Target, YxiS from Bacillales: MDGKEREQQIVSNYQNDEKMMILIYAQWCINHGLDPKAIYMEAYPNQESNNALEEAIELTVPKEESDVISSDMLMNVLQLFGNNDLAFIVQREIEKMEKQEPRK

Starting design, a 90-residue minibinder: SPRILAEGKRKLKGRLYGAIDPESPLGQGLLSVIDEADSLKHLLVGFMRVVADFQLNMPEYAEKAMQALDIAKEIIEEKLAEEAAEEAAN

This is the structural model for those sequences.
Amino acid sequence: MDGKEREQQIVSNYQNDEKMMILIYAQWCINHGLDPKAIYMEAYPNQESNNALEEAIELTVPKEESDVISSDMLMNVLQLFGNNDLAFIVQREIEKMEKQEPRK
Amino acid sequence: SPRILAEGKRKLKGRLYGAIDPESPLGQGLLSVIDEADSLKHLLVGFMRVVADFQLNMPEYAEKAMQALDIAKEIIEEKLAEEAAEEAAN
Repeated sequence: MDGKEREQQIVSNYQNDEKMMILIYAQWCINHGLDPKAIYMEAYPNQESNNALEEAIELTVPKEESDVISSDMLMNVLQLFGNNDLAFIVQREIEKMEKQEPRK
Repeated sequence: SPRILAEGKRKLKGRLYGAIDPESPLGQGLLSVIDEADSLKHLLVGFMRVVADFQLNMPEYAEKAMQALDIAKEIIEEKLAEEAAEEAAN
């Protein structure tokens, strides 16, 4: 396998794991009291519905049962998988939370 | 379902021992998720988090992490379908 074929395989694996990325995103939203559907629709307003998002929402767990998903990790994952429109909206929400969060 | 979760964990561990080095940092991280998960959904979210960590921070493990995630998705989706079938039958 040459380097070009390896790179194409890596990209294909990431695209095939879109459902994984969406689940991490949805769980992060749940953990922060945000509506994953509303944020997703703002990033992708031309989509009437998204079965992958709906499936992901059903797979989330309550915040108390979730592993910690840091905002930095989510941003890096979204950008790694090429979801820059969603990453932009998520970054806006992160900044809003940081401005509203009391010091300690 | 405790039974289905336990079967999923057992099957997943068996497949992982054949696919990754359980003593490696990746193996230890994934085995810890398996031991700590209280549901199939918790298991899936935890696996995805650990895999994402290694893809971002330890890229030498990225190919192995994706292989492990593919194994986990197959098994967990199968077990989630079994839970759904049990709920529908009740």

The site on YxiS combines a nonpolar helical surface, including M20, L23, I24, M73 and V77, with a loop running through S66 and D67. Polar target residues N13, N16 and D17 lie along one side. The binder meets this site with helices 3 and 4, and every mutation below is in the binder. All structures and outcomes are computed predictions, untested by experiment.

## Mutant 1

Is a mutant with K to Y at position 41, H to N at position 42 and R to H at position 49 better, worse or the same as the starting design?

Prediction: Far worse. In the starting design, K41 and H42 hydrogen-bond to the backbone of target E58 and E65, respectively, and R49 forms a salt bridge with target D67. The mutant has no reliable pose, and the blame cannot be assigned to any one mutation.

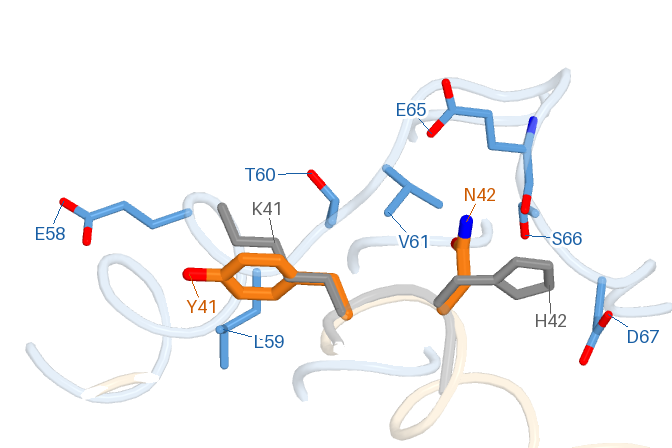
K41Y and H42N overlaid on the earlier pose near target E58, E65 and D67, with old side chains gray, new ones orange and target residues blue. Here and below, any dashes link polar atoms that lie close in one sampled model; the text counts only contacts that most of the models share.

## Mutant 2

What do A to M at position 52, D to L at position 53 and L to E at position 69 do to predicted affinity?

Prediction: They lower it sharply. Binder A52 and D53 originally graze the target, while L69 rests against target M20. Crowding or a charge beside that methionine could be responsible, but the mutant cannot be placed with confidence.

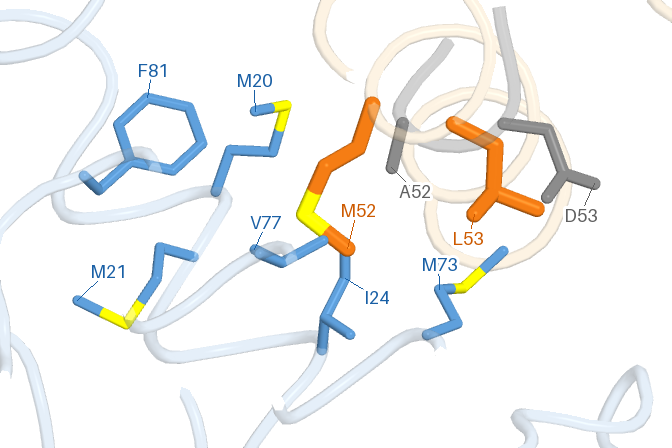
A52M and D53L overlaid on the earlier pose near target I24, M73 and V77.

## Mutant 3

How does modelled binding shift, if at all, with L to I at position 44?

Prediction: It shifts downward. Binder L44, on helix 3, lies against target L23. Isoleucine branches closer to the backbone and may fit less well, though there is no dependable pose to confirm this.

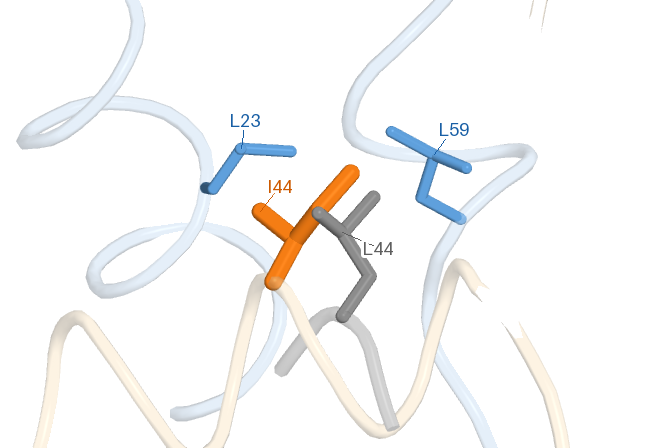
L44I beside target L23 and L59.

## Mutant 4

What is the effect on affinity of R to S at position 49, Q to R at position 55 and L to I at position 56?

Prediction: Nothing discernible, so the starting design stays. Binder S49 gives up the salt bridge to target D67, while position 55 trades contact with target Y14 for a bridge to D17. Binder I56 still meets target N76 and V77, and binder D70 and K73 gain hydrogen bonds to target N16. Gains and losses may cancel.

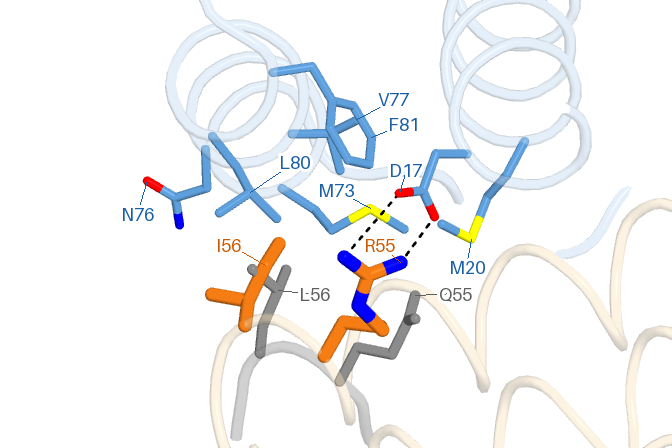
L56I and Q55R near target D17, N76 and V77.

## Mutant 5

Which word fits predicted binding after H to Q at position 42: stronger or weaker?

Prediction: Much stronger, making this the best design so far. Glutamine keeps histidine's hydrogen bond to the backbone of target E65, and binder L44 gains contact with target L59. The flexible amide may let helix 3 settle more comfortably, although the contacts change little for so large a gain.

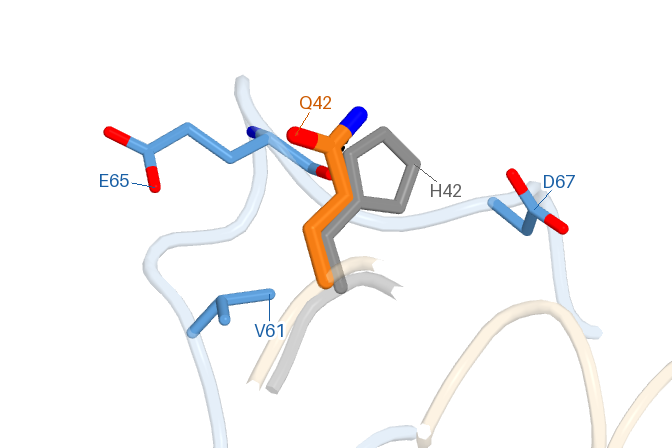
H42Q beside target V61, E65 and D67.

## Mutant 6

Could G to L at position 46 give the binder, now carrying Q42, a tighter hold?

Prediction: No, a far looser one. Binder G46 just brushes D67 in the target loop, and the mutant finds no convincing pose. A branched, nonpolar side chain is plausibly a poor partner for this acidic stretch.

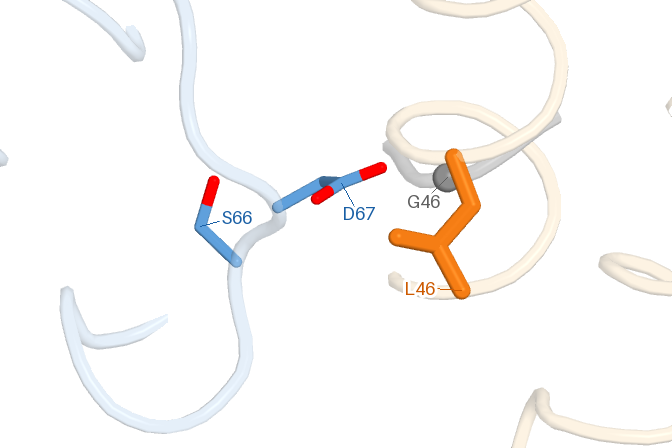
G46L beside target S66 and D67.

## Mutant 7

Is L to Y at position 56 better, worse or the same as the best design so far?

Prediction: Far worse. Leucine nestles against target N76, V77 and L80, whereas tyrosine loses N76. Despite new contacts elsewhere, binder L44 also loses its packing against target L59, as does binder R49 against target M73. The larger ring may disturb how helix 3 sits.

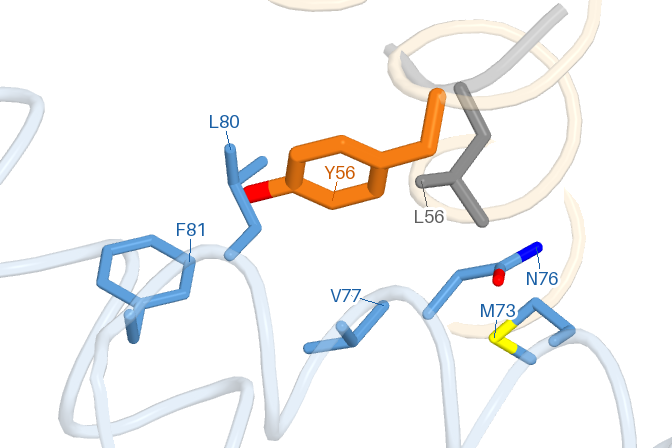
L56Y among target N76, V77 and L80.

## Mutant 8

What do G to R at position 46, M to E at position 48 and Q to R at position 55 do to computed affinity?

Prediction: They lower it. The arginines turn glancing contacts into salt bridges with target D67 and D17. However, binder position 48 loses target I24, and binder L69 loses target M20. Placing a carboxylate against target M20 and L23 probably costs more than the bridges repay, though that mutation is not tested alone.

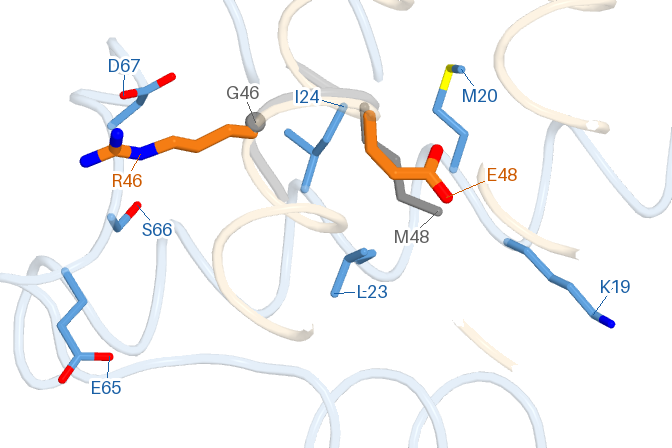
M48E and G46R near target M20, L23, I24 and D67.

## Mutant 9

Does expected binding shift with D to S at position 53?

Prediction: It shifts steeply downward. Binder D53, on helix 3, leans on target M73. Serine hardly reaches that residue, and the pose moves, suggesting that aspartate helps position the binder even without a salt bridge to the target.

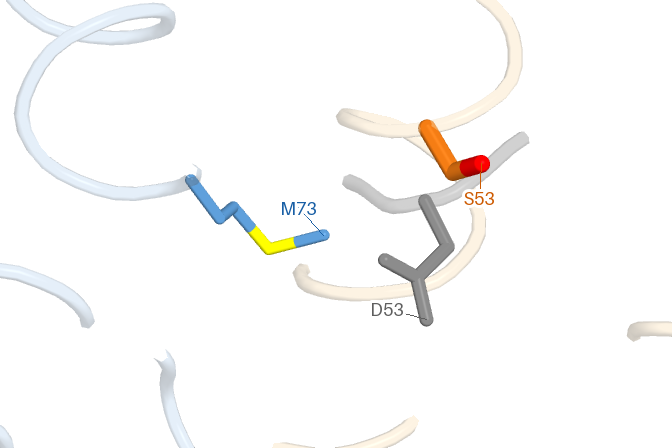
D53S beside target M73.

## Mutant 10

How does D to W at position 53 affect affinity?

Prediction: Affinity decreases greatly. Where aspartate sits against target M73, tryptophan yields no trustworthy pose. Since a smaller and a larger residue both fare badly, aspartate's particular size or charge may matter.

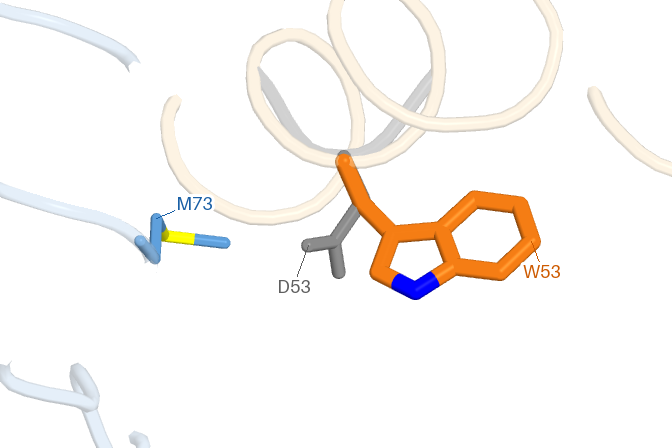
D53W overlaid on the earlier pose beside target M73.

## Mutant 11

Is modelled binding stronger or weaker with V to A at position 51, D to H at position 53 and K to R at position 73?

Prediction: Much weaker. Beforehand, binder V51 meets target M20, binder D53 meets target M73, and binder K73 skims target N16. The mutant's placement is uncertain. Losing D53 is a reasonable suspect given the single mutations there, but the other changes may contribute.

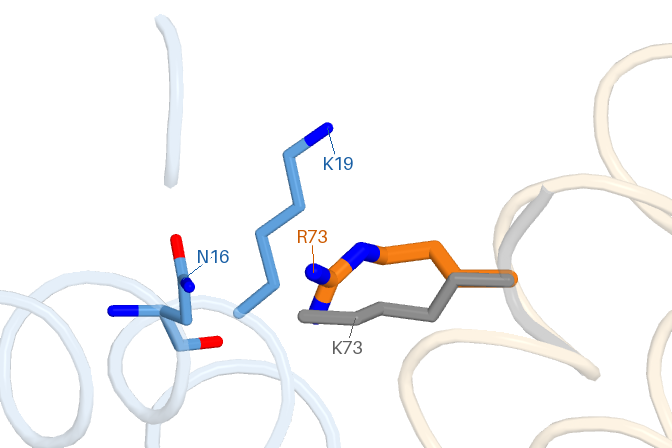
K73R overlaid on the earlier pose near target N16 and K19.

## Mutant 12

Could K to I at position 73 tighten the binder's hold?

Prediction: Yes, greatly, and I73 joins Q42 in the best design so far. On helix 4, isoleucine packs against target N16, which lysine scarcely reaches. Removing a positive charge near target K19 may also help. Binder L44 loses its contact with target L59, so that contact appears dispensable.

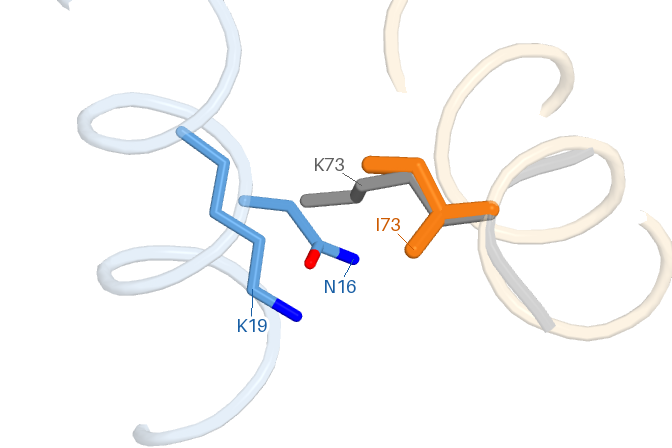
K73I beside target N16 and K19.

## Mutant 13

Is A to E at position 84 better, worse or the same for predicted binding?

Prediction: About the same, and the mutation is not kept. Neither residue makes a lasting target contact from this part of helix 4.

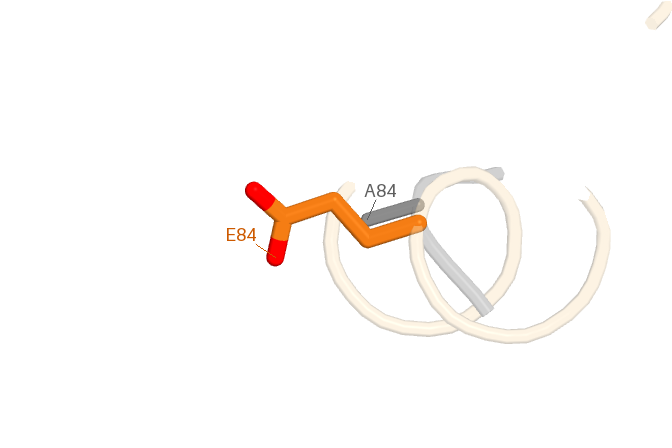
A84E, with no target residue close enough to draw.

## Mutant 14

What does R to I at position 49 do to affinity?

Prediction: Nothing meaningful; affinity holds steady and R49 stays. Isoleucine loses the salt bridge to target D67 but lies against target D67, I69 and M73. Nonpolar packing seems able to stand in for the charge pair.

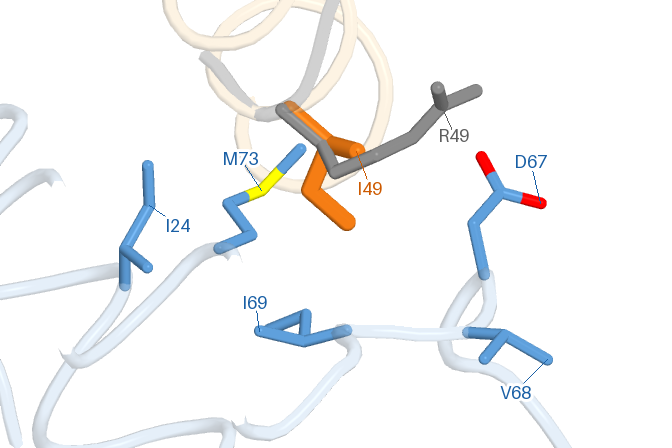
R49I among target D67, I69 and M73.

## Mutant 15

Which way, if any, does computed binding move with R to G at position 49?

Prediction: Downward. Glycine forfeits the bridge to target D67 and only grazes target I24 and M73, while binder L56 loses target V77 and L80. Having no side chain at all may leave this part of helix 3 too flexible and poorly supported.

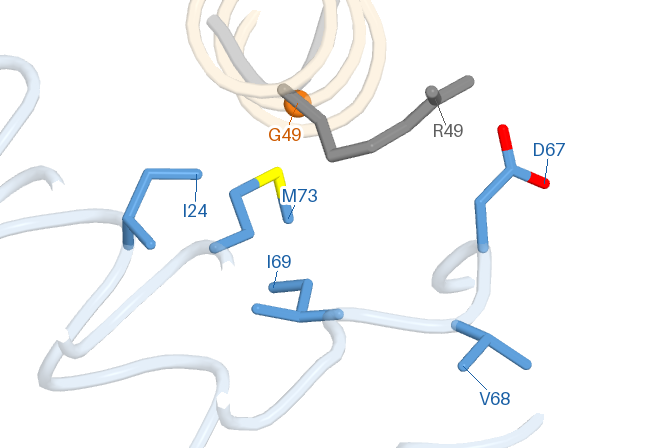
R49G near target I24, D67 and M73.

## Mutant 16

What effect does K to P at position 41 have on affinity?

Prediction: Affinity falls sharply. Lysine hydrogen-bonds to the backbone of target E58 and rests on target L59. Proline cannot donate that bond and may distort the binder's backbone, but no reliable pose is available to distinguish these explanations.

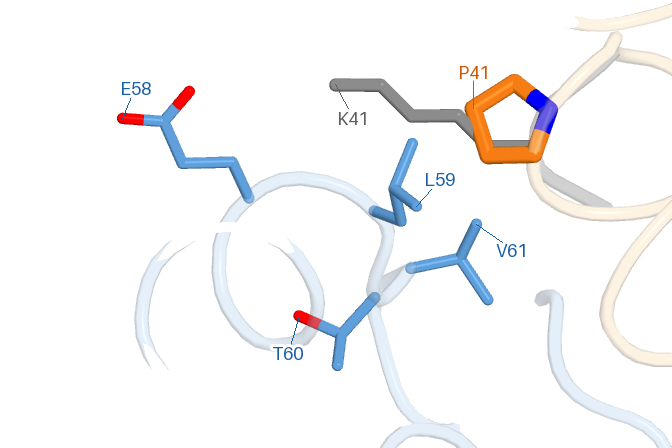
K41P overlaid on the earlier pose near target E58 and L59.

## Mutant 17

Stronger or weaker: which describes expected binding with L to H at position 56?

Prediction: Weaker. Histidine gains a hydrogen bond to target N76 but gives up leucine's contacts with target V77 and L80. The polar bond apparently fails to repay the lost nonpolar packing.

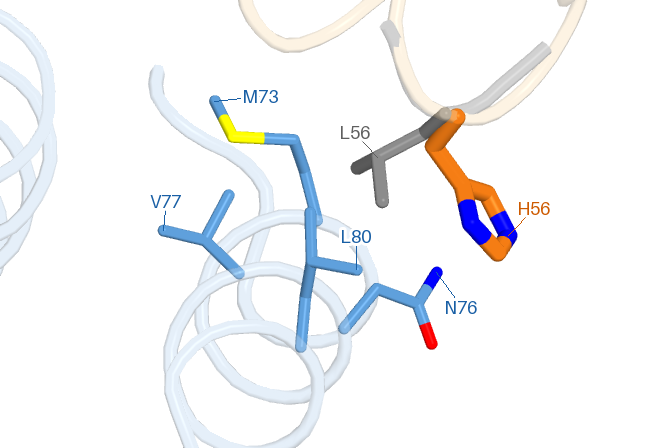
L56H near target N76, V77 and L80.

## Mutant 18

Could G to N at position 46, Q to V at position 55 and L to R at position 69 give a tighter hold?

Prediction: Yes, a tighter hold, and all three enter the best design so far. Where glycine makes only slight contact, binder N46 hydrogen-bonds to the backbone of target E65 and D67. Binder R69 keeps leucine's contact with target M20, adds target N16 and forms a salt bridge with target D17, as suits a long side chain with a charged tip. Position 55 remains peripheral.

Meanwhile, binder R49 loses its bridge to target D67, and binder M48 loses target K19 and L23. The net gain cannot be credited to any single mutation.

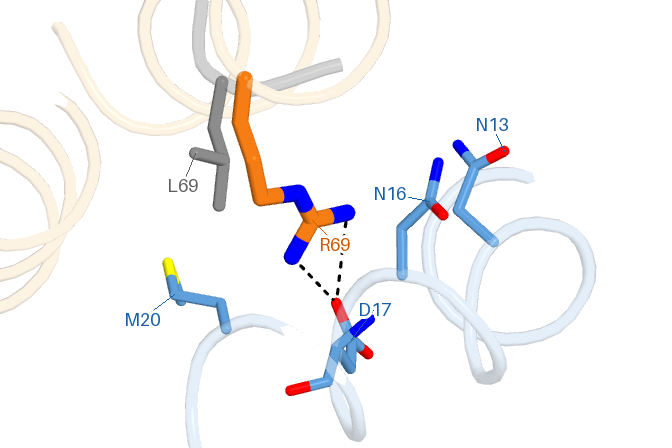
L69R among target N13, N16, D17 and M20.

## Mutant 19

Is R to P at position 49 better, worse or the same as the best design so far?

Prediction: About the same, so R49 is retained. Proline keeps the contacts with target I69 and M73 and exchanges target D67 for I24. Proline often disrupts helices, but here its compact ring may pack well enough to compensate.

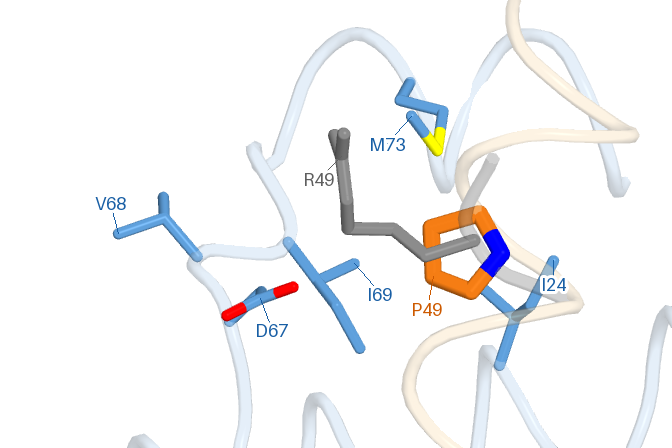
R49P among target I24, D67, I69 and M73.

## The resulting design

The best design overall is mutant 18, predicted to bind far better than the start. It carries Q42, N46, V55, R69 and I73.

Its sequence: SPRILAEGKRKLKGRLYGAIDPESPLGQGLLSVIDEADSLKQLLVNFMRVVADFVLNMPEYAEKAMQARDIAIEIIEEKLAEEAAEEAAN

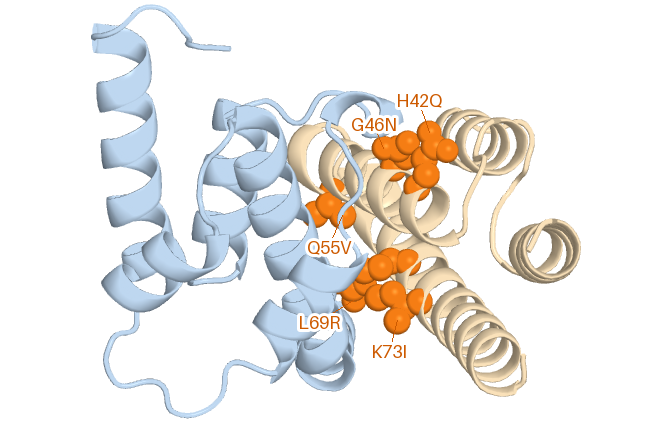
The final complex, with the target pale blue, the binder pale orange and side chains that differ from the start as orange spheres.

## What YxiS wants from a binder

The predictions favor a nonpolar face on helix 3, with binder L44, V45, M48 and V51 covering target M20, L23 and I24. Position 56 prefers an aliphatic side chain near target N76, and position 53 does best as aspartate against target M73. Position 49 accepts arginine, isoleucine or proline, so its charge appears optional.

Around that face, they favor hydrogen-bond donors that reach the target backbone: K41, Q42 and possibly N46. On helix 4, they favor isoleucine at position 73 against target N16. Arginine at position 69 also appears well suited beside target D17, though it is tested only together with N46 and V55.

The predictions argue against proline at binder position 41, isoleucine at 44, leucine at 46, glycine at 49, replacement of D53, and tyrosine or histidine at 56. Less directly, the combined mutants also warn against placing glutamate beside target M20.